The target is the HigA family addiction module antidote protein from Lactobacillaceae.

Target sequence: MRKIPTTKIGEVLTDEFMKPLGISEDSLATKLNIPTDKVKSILQDNLVITPDLSARLGRLFGVSRNYFLKLQEDIIRRKTTDQL

Starting antibody Fv, numbered sequentially along each chain: VH: EVQLVQSGAEVKKPGESLKISCKGSGYRIMFQWVGWVRQMPGKGLEWMGVIAPFDSNIRYSPSFQGQVTISADKSISTAYLQWSSLKASDTAMYYCARELFFNQDGQRISFIYVWGKGTTVTVSS VL: QSVLTQPPSASGTPGQRVTISCSGSSSKFGDDDFYWYQQLPGTAPKLFIYRDNERPSGVPDRFSGSKSGTSASLAISGLRSEDEADYYCAAWDDSLEEEVFGTGTKVTVL

Computed backbone of the complex, before any changes:
Amino acid sequence: MRKIPTTKIGEVLTDEFMKPLGISEDSLATKLNIPTDKVKSILQDNLVITPDLSARLGRLFGVSRNYFLKLQEDIIRRKTTDQL
Amino acid sequence: EVQLVQSGAEVKKPGESLKISCKGSGYRIMFQWVGWVRQMPGKGLEWMGVIAPFDSNIRYSPSFQGQVTISADKSISTAYLQWSSLKASDTAMYYCARELFFNQDGQRISFIYVWGKGTTVTVSS
Amino acid sequence: QSVLTQPPSASGTPGQRVTISCSGSSSKFGDDDFYWYQQLPGTAPKLFIYRDNERPSGVPDRFSGSKSGTSASLAISGLRSEDEADYYCAAWDDSLEEEVFGTGTKVTVL
Repeated sequence: MRKIPTTKIGEVLTDEFMKPLGISEDSLATKLNIPTDKVKSILQDNLVITPDLSARLGRLFGVSRNYFLKLQEDIIRRKTTDQL
Repeated sequence: EVQLVQSGAEVKKPGESLKISCKGSGYRIMFQWVGWVRQMPGKGLEWMGVIAPFDSNIRYSPSFQGQVTISADKSISTAYLQWSSLKASDTAMYYCARELFFNQDGQRISFIYVWGKGTTVTVSS
Repeated sequence: QSVLTQPPSASGTPGQRVTISCSGSSSKFGDDDFYWYQQLPGTAPKLFIYRDNERPSGVPDRFSGSKSGTSASLAISGLRSEDEADYYCAAWDDSLEEEVFGTGTKVTVL
């Protein structure tokens, strides 16, 4: 039976943005001007994406300023659908 | 490990519509930029545009604005390139591609990371 | 202006060094990184050089890239018959917000 993998923001950031560009956690922290521990929390899905963080990530990765906010919302919506 | 599977070759007549597809392996391709590149027979590469399927953000080359429609259906991990009325000059190979963007200190980094194998489109009377 | 110009062809014998230039307007490409793609006959292009001088995994180290101002260069040292292909440079045009490919260079191995 079909199983749709659970999508996590940390996995998307790591696998679809950082790895192809060769960007480490420390490098991302520097480029976002935030502590490395905060980056680790984001990548572990232990931090809610704020509008400011989404705007910074969007500017950095060339996507819209609301991209990561919409991704977060979509993940919540998909979890609700899967649980039905 | 990302693979882009493009739809099969097309033989069409001028004035017909056409929609060709590019399906990513796995759902995550829809979180990336999917680009389209034209190569006319014996000619070079021409960037047509790019879509971020997740938020429907689309950018067209000025040369292709209004000439084609780029779209996506993220529920099936598929991007599309579409013509409403084909011309003989649309005869070409069309590649889809995963494109990466990164902005560092005011410098834009943009390149195509993964290429599909292409879809041949032939438009003749 | 929105053109990256390459020589239409370049050639060498096996073992030689072949260099391909790529030049564009300083007003449009002065700060951009340059990328290089190899297209073997009948196949899709493949990324060979990114960010001016970096190679993806699997690209031989005899391929190297460099940049000086708005000019980029691809060098193939120790030329081999399998290097016979079309080579395209590329860069982003910020003003038009589009990727621009170079005019292409056919490398022939004599």

All structures, and every verdict on binding, are computed rather than measured.

The first candidate is heavy-chain R28D, in CDR-H1, where the arginine forms a salt bridge with target D15 and leans on target E16. The predicted result is essentially unaltered binding. The aspartate finds no lasting partner, so that bridge seems dispensable. The starting design remains the baseline.

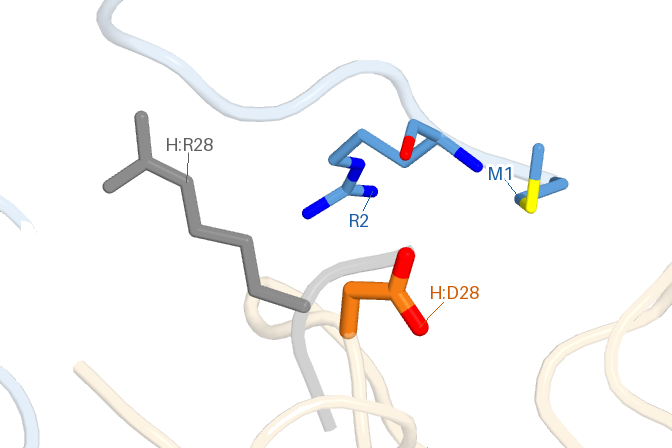
Heavy-chain R28D near target M1 and R2, with the old binder superposed on the new pose (old side chain gray, new one orange, target blue). These views use one predicted model apiece and draw its polar contacts as dashes; some don't hold up in repeat predictions, and the text doesn't count them.

Next comes heavy-chain N57G/F111M. N57, in CDR-H2, has no stable contact, while F111, in CDR-H3, rests on target L21. The computed call is neutral. Glycine also makes no contact, and methionine covers target P20 and L21, suggesting that this patch needs no aromatic ring. Neither substitution is kept.

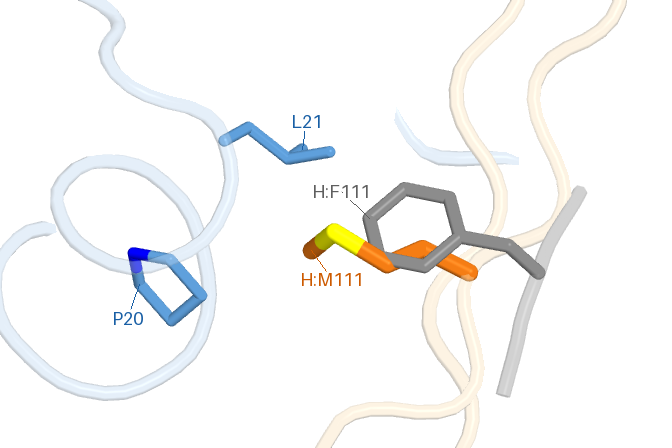
Heavy-chain F111M with target P20 and L21.

Heavy-chain Q104D alters a CDR-H3 glutamine that hydrogen-bonds to target K31. It is predicted to boost binding. The aspartate makes a salt bridge with the same lysine, and that charge pairing probably explains the gain. This becomes the baseline.

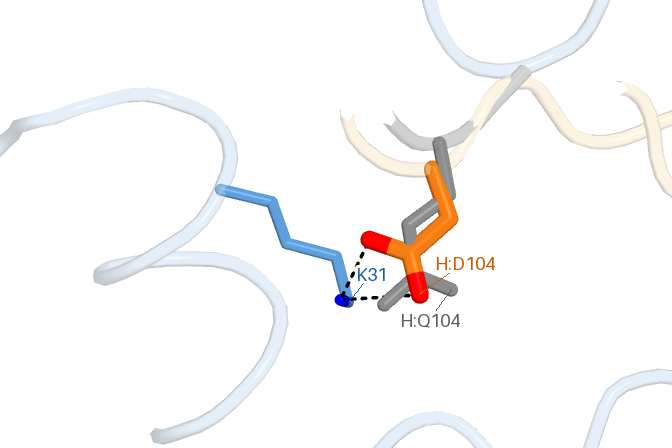
Heavy-chain Q104D with target K31.

In heavy-chain Q32G/F111I, the CDR-H1 glutamine only grazes target E16, and the phenylalanine lies against target L21. The target is expected to be bound better than by the baseline. Isoleucine keeps the L21 contact, glycine brushes target F17 and Y67, and heavy-chain L100 now reaches F17. Removing the glutamine may let the surfaces settle closer, though either substitution could be responsible. Both carry forward.

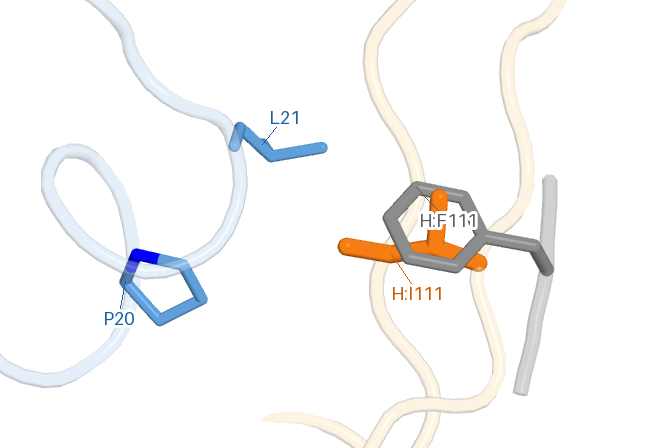
Heavy-chain F111I with target P20 and L21.

Heavy-chain D55Y/N103Y changes two polar residues. D55, in CDR-H2, hydrogen-bonds to target S64, touches target Y67 and pairs with target K70; N103, in CDR-H3, bonds to the backbone of target R59 and L60. The modelled result is far weaker binding. No reliable pose emerges, so I can only guess that one or both rings are too bulky. The baseline stands.

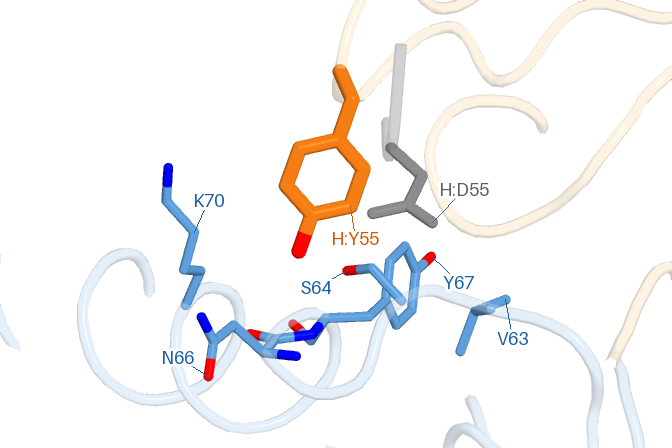
Heavy-chain D55Y with target V63, S64, N66, Y67 and K70.

Then comes heavy-chain R28D/N103H with light-chain E98A. R28 now bridges to target D15 and E16, N103 holds the backbone of target R59 and L60, and E98, in CDR-L3, has no regular partner. The computed verdict is favorable. Histidine retains the main-chain bond to L60, aspartate skims target R78, and alanine makes no lasting contact. The contacts do not explain the gain, but all three substitutions enter the baseline.

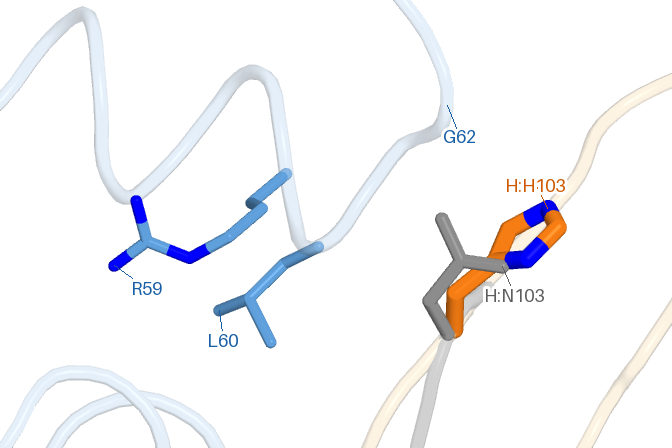
Heavy-chain N103H with target R59, L60 and G62.

Heavy-chain A52I/F102W enlarges a CDR-H2 alanine with no consistent contact and a CDR-H3 phenylalanine nestled among target L21, I23, K31, L60 and F61. This is predicted to reduce binding. Isoleucine reaches target V63 and Y67, and tryptophan adds target L28, but the largely hydrophobic pocket may already be filled by phenylalanine. The pair is dropped.

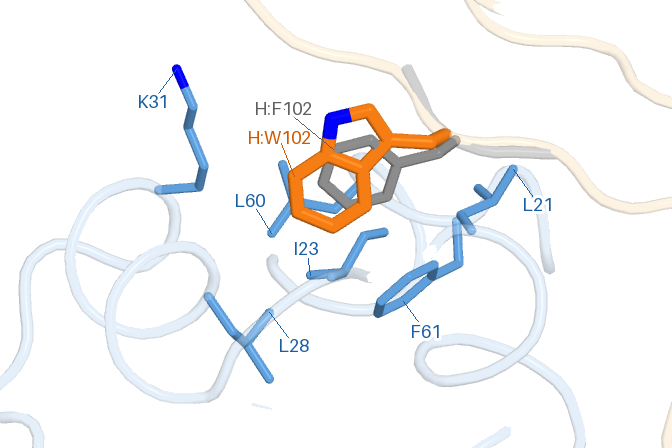
Heavy-chain F102W with target L21, I23, L28, K31, L60 and F61.

Heavy-chain F31Y/F102W combines that pocket substitution with one in CDR-H1, where F31 contacts target V12, E16 and L71. The target should, by prediction, be bound less well than by the baseline. Tyrosine keeps the same neighbors and tryptophan again reaches target L28. Suspicion falls on the tryptophan, common to both losses, and the baseline is unchanged.

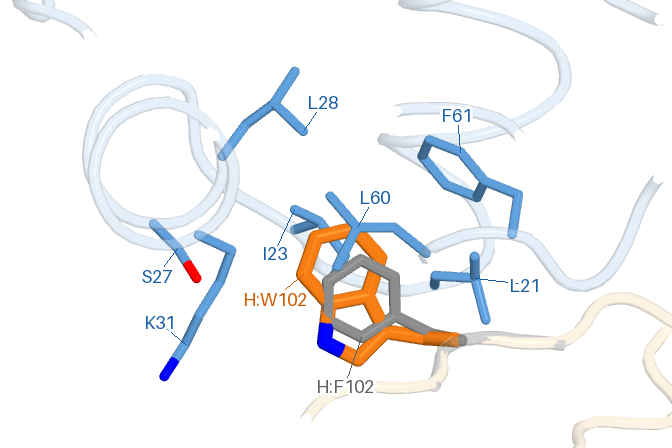
Heavy-chain F102W with target L21, I23, S27, L28, K31, L60 and F61.

In heavy-chain F31Y/D55E/F101H, F31 sits against target V12, E16 and L71, D55 bonds to target S64, and F101, in CDR-H3, lightly touches target L21, L60 and F61. The predicted result is weaker binding. Tyrosine gains a hydrogen bond to target R78, glutamate keeps S64 and touches target Y67, and histidine stays peripheral. The contacts show no cause; the longer acid or the more polar ring at 101 may fit poorly. None is kept.

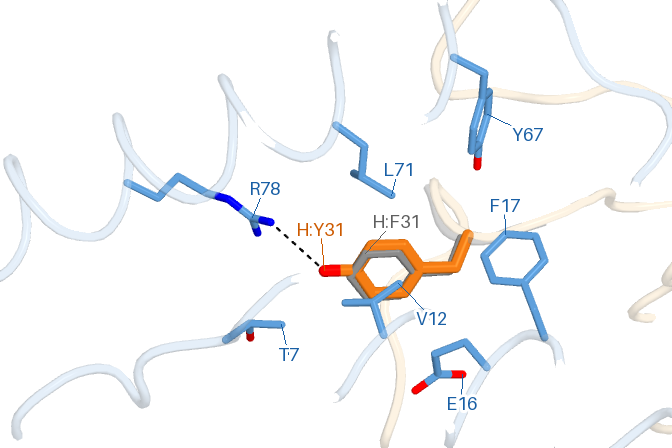
Heavy-chain F31Y with target T7, V12, E16, F17, Y67, L71 and R78.

Heavy-chain G32N replaces a glycine whose backbone bonds to target Y67. The computed call is strongly unfavorable. Asparagine bonds to the backbone of target E16 and presses on target F17, while heavy-chain L100 loses F17 and heavy-chain W33 loses target V63. The side chain probably crowds a tight spot and shifts its neighbors. Glycine stays.

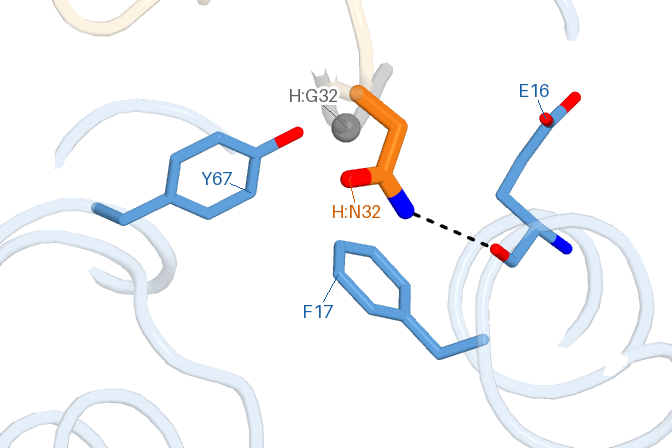
Heavy-chain G32N with target E16, F17 and Y67.

The next candidate is heavy-chain F102W/H103N with light-chain E54K. F102 fills its pocket, H103 makes the main-chain bond to target L60, and E54, in CDR-L2, has no stable contact. The combination is predicted to cut binding sharply. Tryptophan again adds target L28, asparagine keeps the L60 bond, and lysine finds no partner. The contacts hardly account for so large a loss, and the baseline stands.

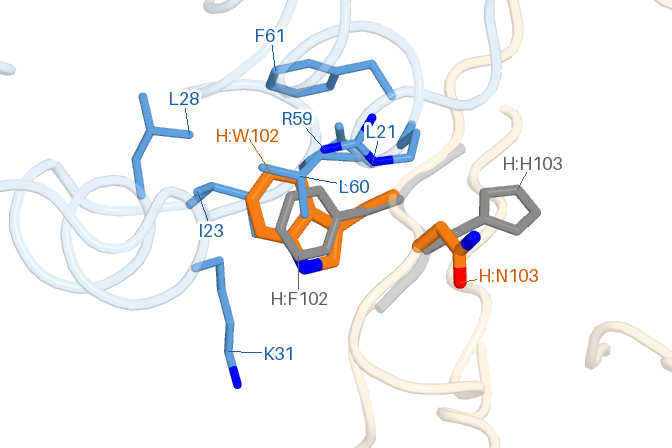
Heavy-chain F102W/H103N with target L21, I23, L28, K31, R59, L60 and F61.

Heavy-chain F31Y/F102W/H103N changes the ring beside target V12, E16 and L71, the pocket phenylalanine, and the histidine bonded to target L60. The target is expected to be bound far worse than by the baseline. Tyrosine loses E16 and tryptophan loses target L21, although asparagine regains the backbone of target R59. Tryptophan may be especially awkward beside asparagine, since both candidates with that pairing fall steeply. This one is discarded.

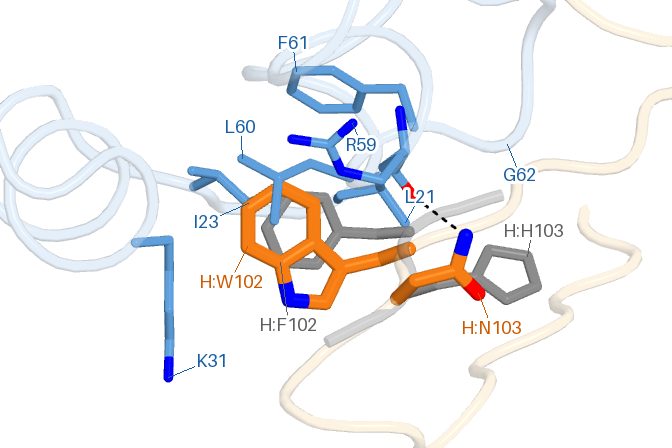
Heavy-chain F102W/H103N with target L21, I23, K31, R59, L60, F61 and G62.

In heavy-chain F31Y/L100A, F31 has those same neighbors, and L100, in CDR-H3, lies across target F17, P20 and L21. The modelled result is tighter binding. Tyrosine touches target T7, V12 and L71 and bonds to target R78 and, through its backbone, target Y67. Alanine retains P20 and L21, and heavy-chain I109 reaches L21 too. Trimming the leucine may let the loops seat better, though the credit cannot be divided. This is the new baseline.

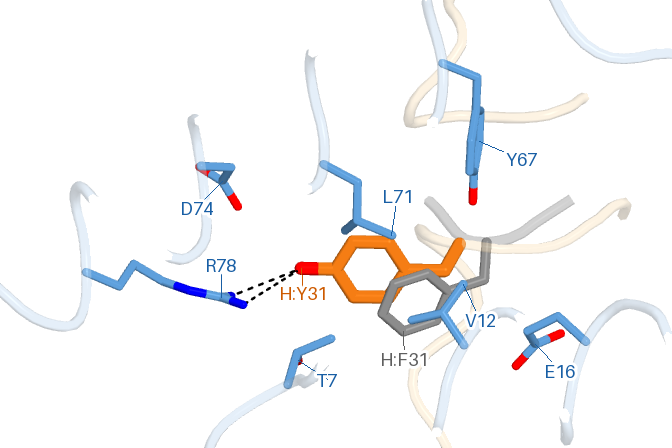
Heavy-chain F31Y with target T7, V12, E16, Y67, L71, D74 and R78.

Heavy-chain A52I/H103N revisits the alanine without a partner and the histidine bonded to target L60. The computed effect is neutral. Isoleucine meets target Y67, and asparagine bonds to the backbone of both target R59 and L60. Both seem tolerable here, which strengthens the case against tryptophan at 102. The baseline stays.

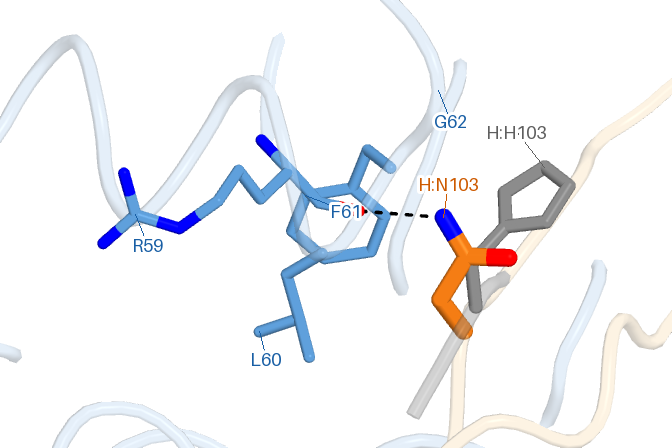
Heavy-chain H103N with target R59, L60, F61 and G62.

Heavy-chain D55V/I111V replaces the aspartate that bonds to the side chain and backbone of target S64, and shortens the isoleucine on target L21. It is predicted to reduce binding greatly. Valine 111 still covers target P20 and L21, but valine 55 touches only target Y67. Losing the S64 hydrogen bonds is the likelier cause, and neither substitution is kept.

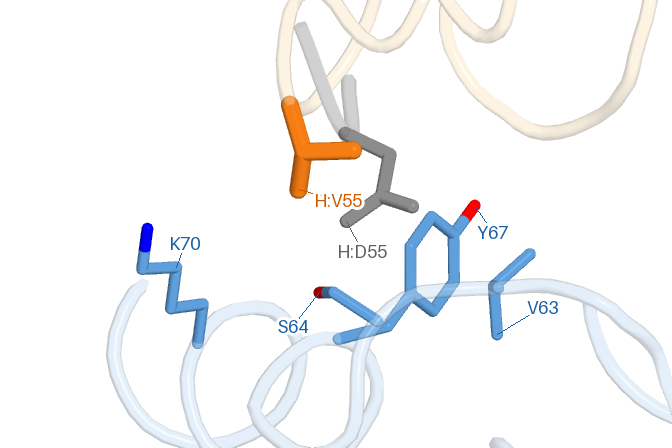
Heavy-chain D55V with target V63, S64, Y67 and K70.

In heavy-chain G32S/I109Y, the glycine skims target E16 and Y67, and the CDR-H3 isoleucine rests on target L21. Binding is expected to be worse than the baseline's. Serine only brushes E16, and tyrosine gains nothing beyond L21. Crowding at 32 would fit the asparagine result, though the tyrosine may contribute. Both are dropped.

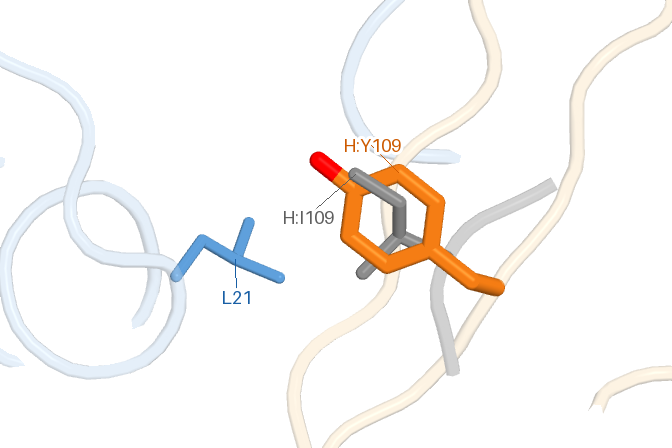
Heavy-chain I109Y with target L21.

The best design therefore carries heavy-chain R28D/F31Y/Q32G/L100A/N103H/Q104D/F111I and light-chain E98A. It has a confidently modelled interface and is predicted to bind far better than the start.

Final sequence: VH: EVQLVQSGAEVKKPGESLKISCKGSGYDIMYGWVGWVRQMPGKGLEWMGVIAPFDSNIRYSPSFQGQVTISADKSISTAYLQWSSLKASDTAMYYCAREAFFHDDGQRISIIYVWGKGTTVTVSS VL: QSVLTQPPSASGTPGQRVTISCSGSSSKFGDDDFYWYQQLPGTAPKLFIYRDNERPSGVPDRFSGSKSGTSASLAISGLRSEDEADYYCAAWDDSLEAEVFGTGTKVTVL

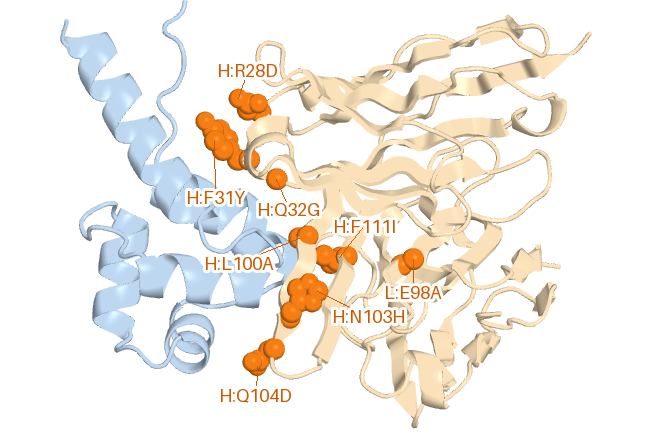
The final complex, with the target pale blue, the binder pale orange and the substituted side chains as orange spheres.

The predictions favor an interface carried mostly by the heavy chain. Its F102 fills the pocket around target L21, I23, L60 and F61, and its A100, I109, I111 and Y113 cover target P20 and L21. Heavy-chain aromatics Y31 and F54 lie against target L71, and F54, never varied, also spans target Y67, K70 and D74. For polar anchors, the models favor heavy-chain D104 opposite target K31 and D55 on target S64, with the untested R98 pairing with target E16. Histidine or asparagine at heavy-chain 103 keeps the main-chain bond to target L60.

The same predictions favor glycine at heavy-chain 32 and argue against replacing D55 or putting tryptophan at 102, although those last two lessons come only from combined substitutions. Extra bulk often adds contacts here without improving predicted binding.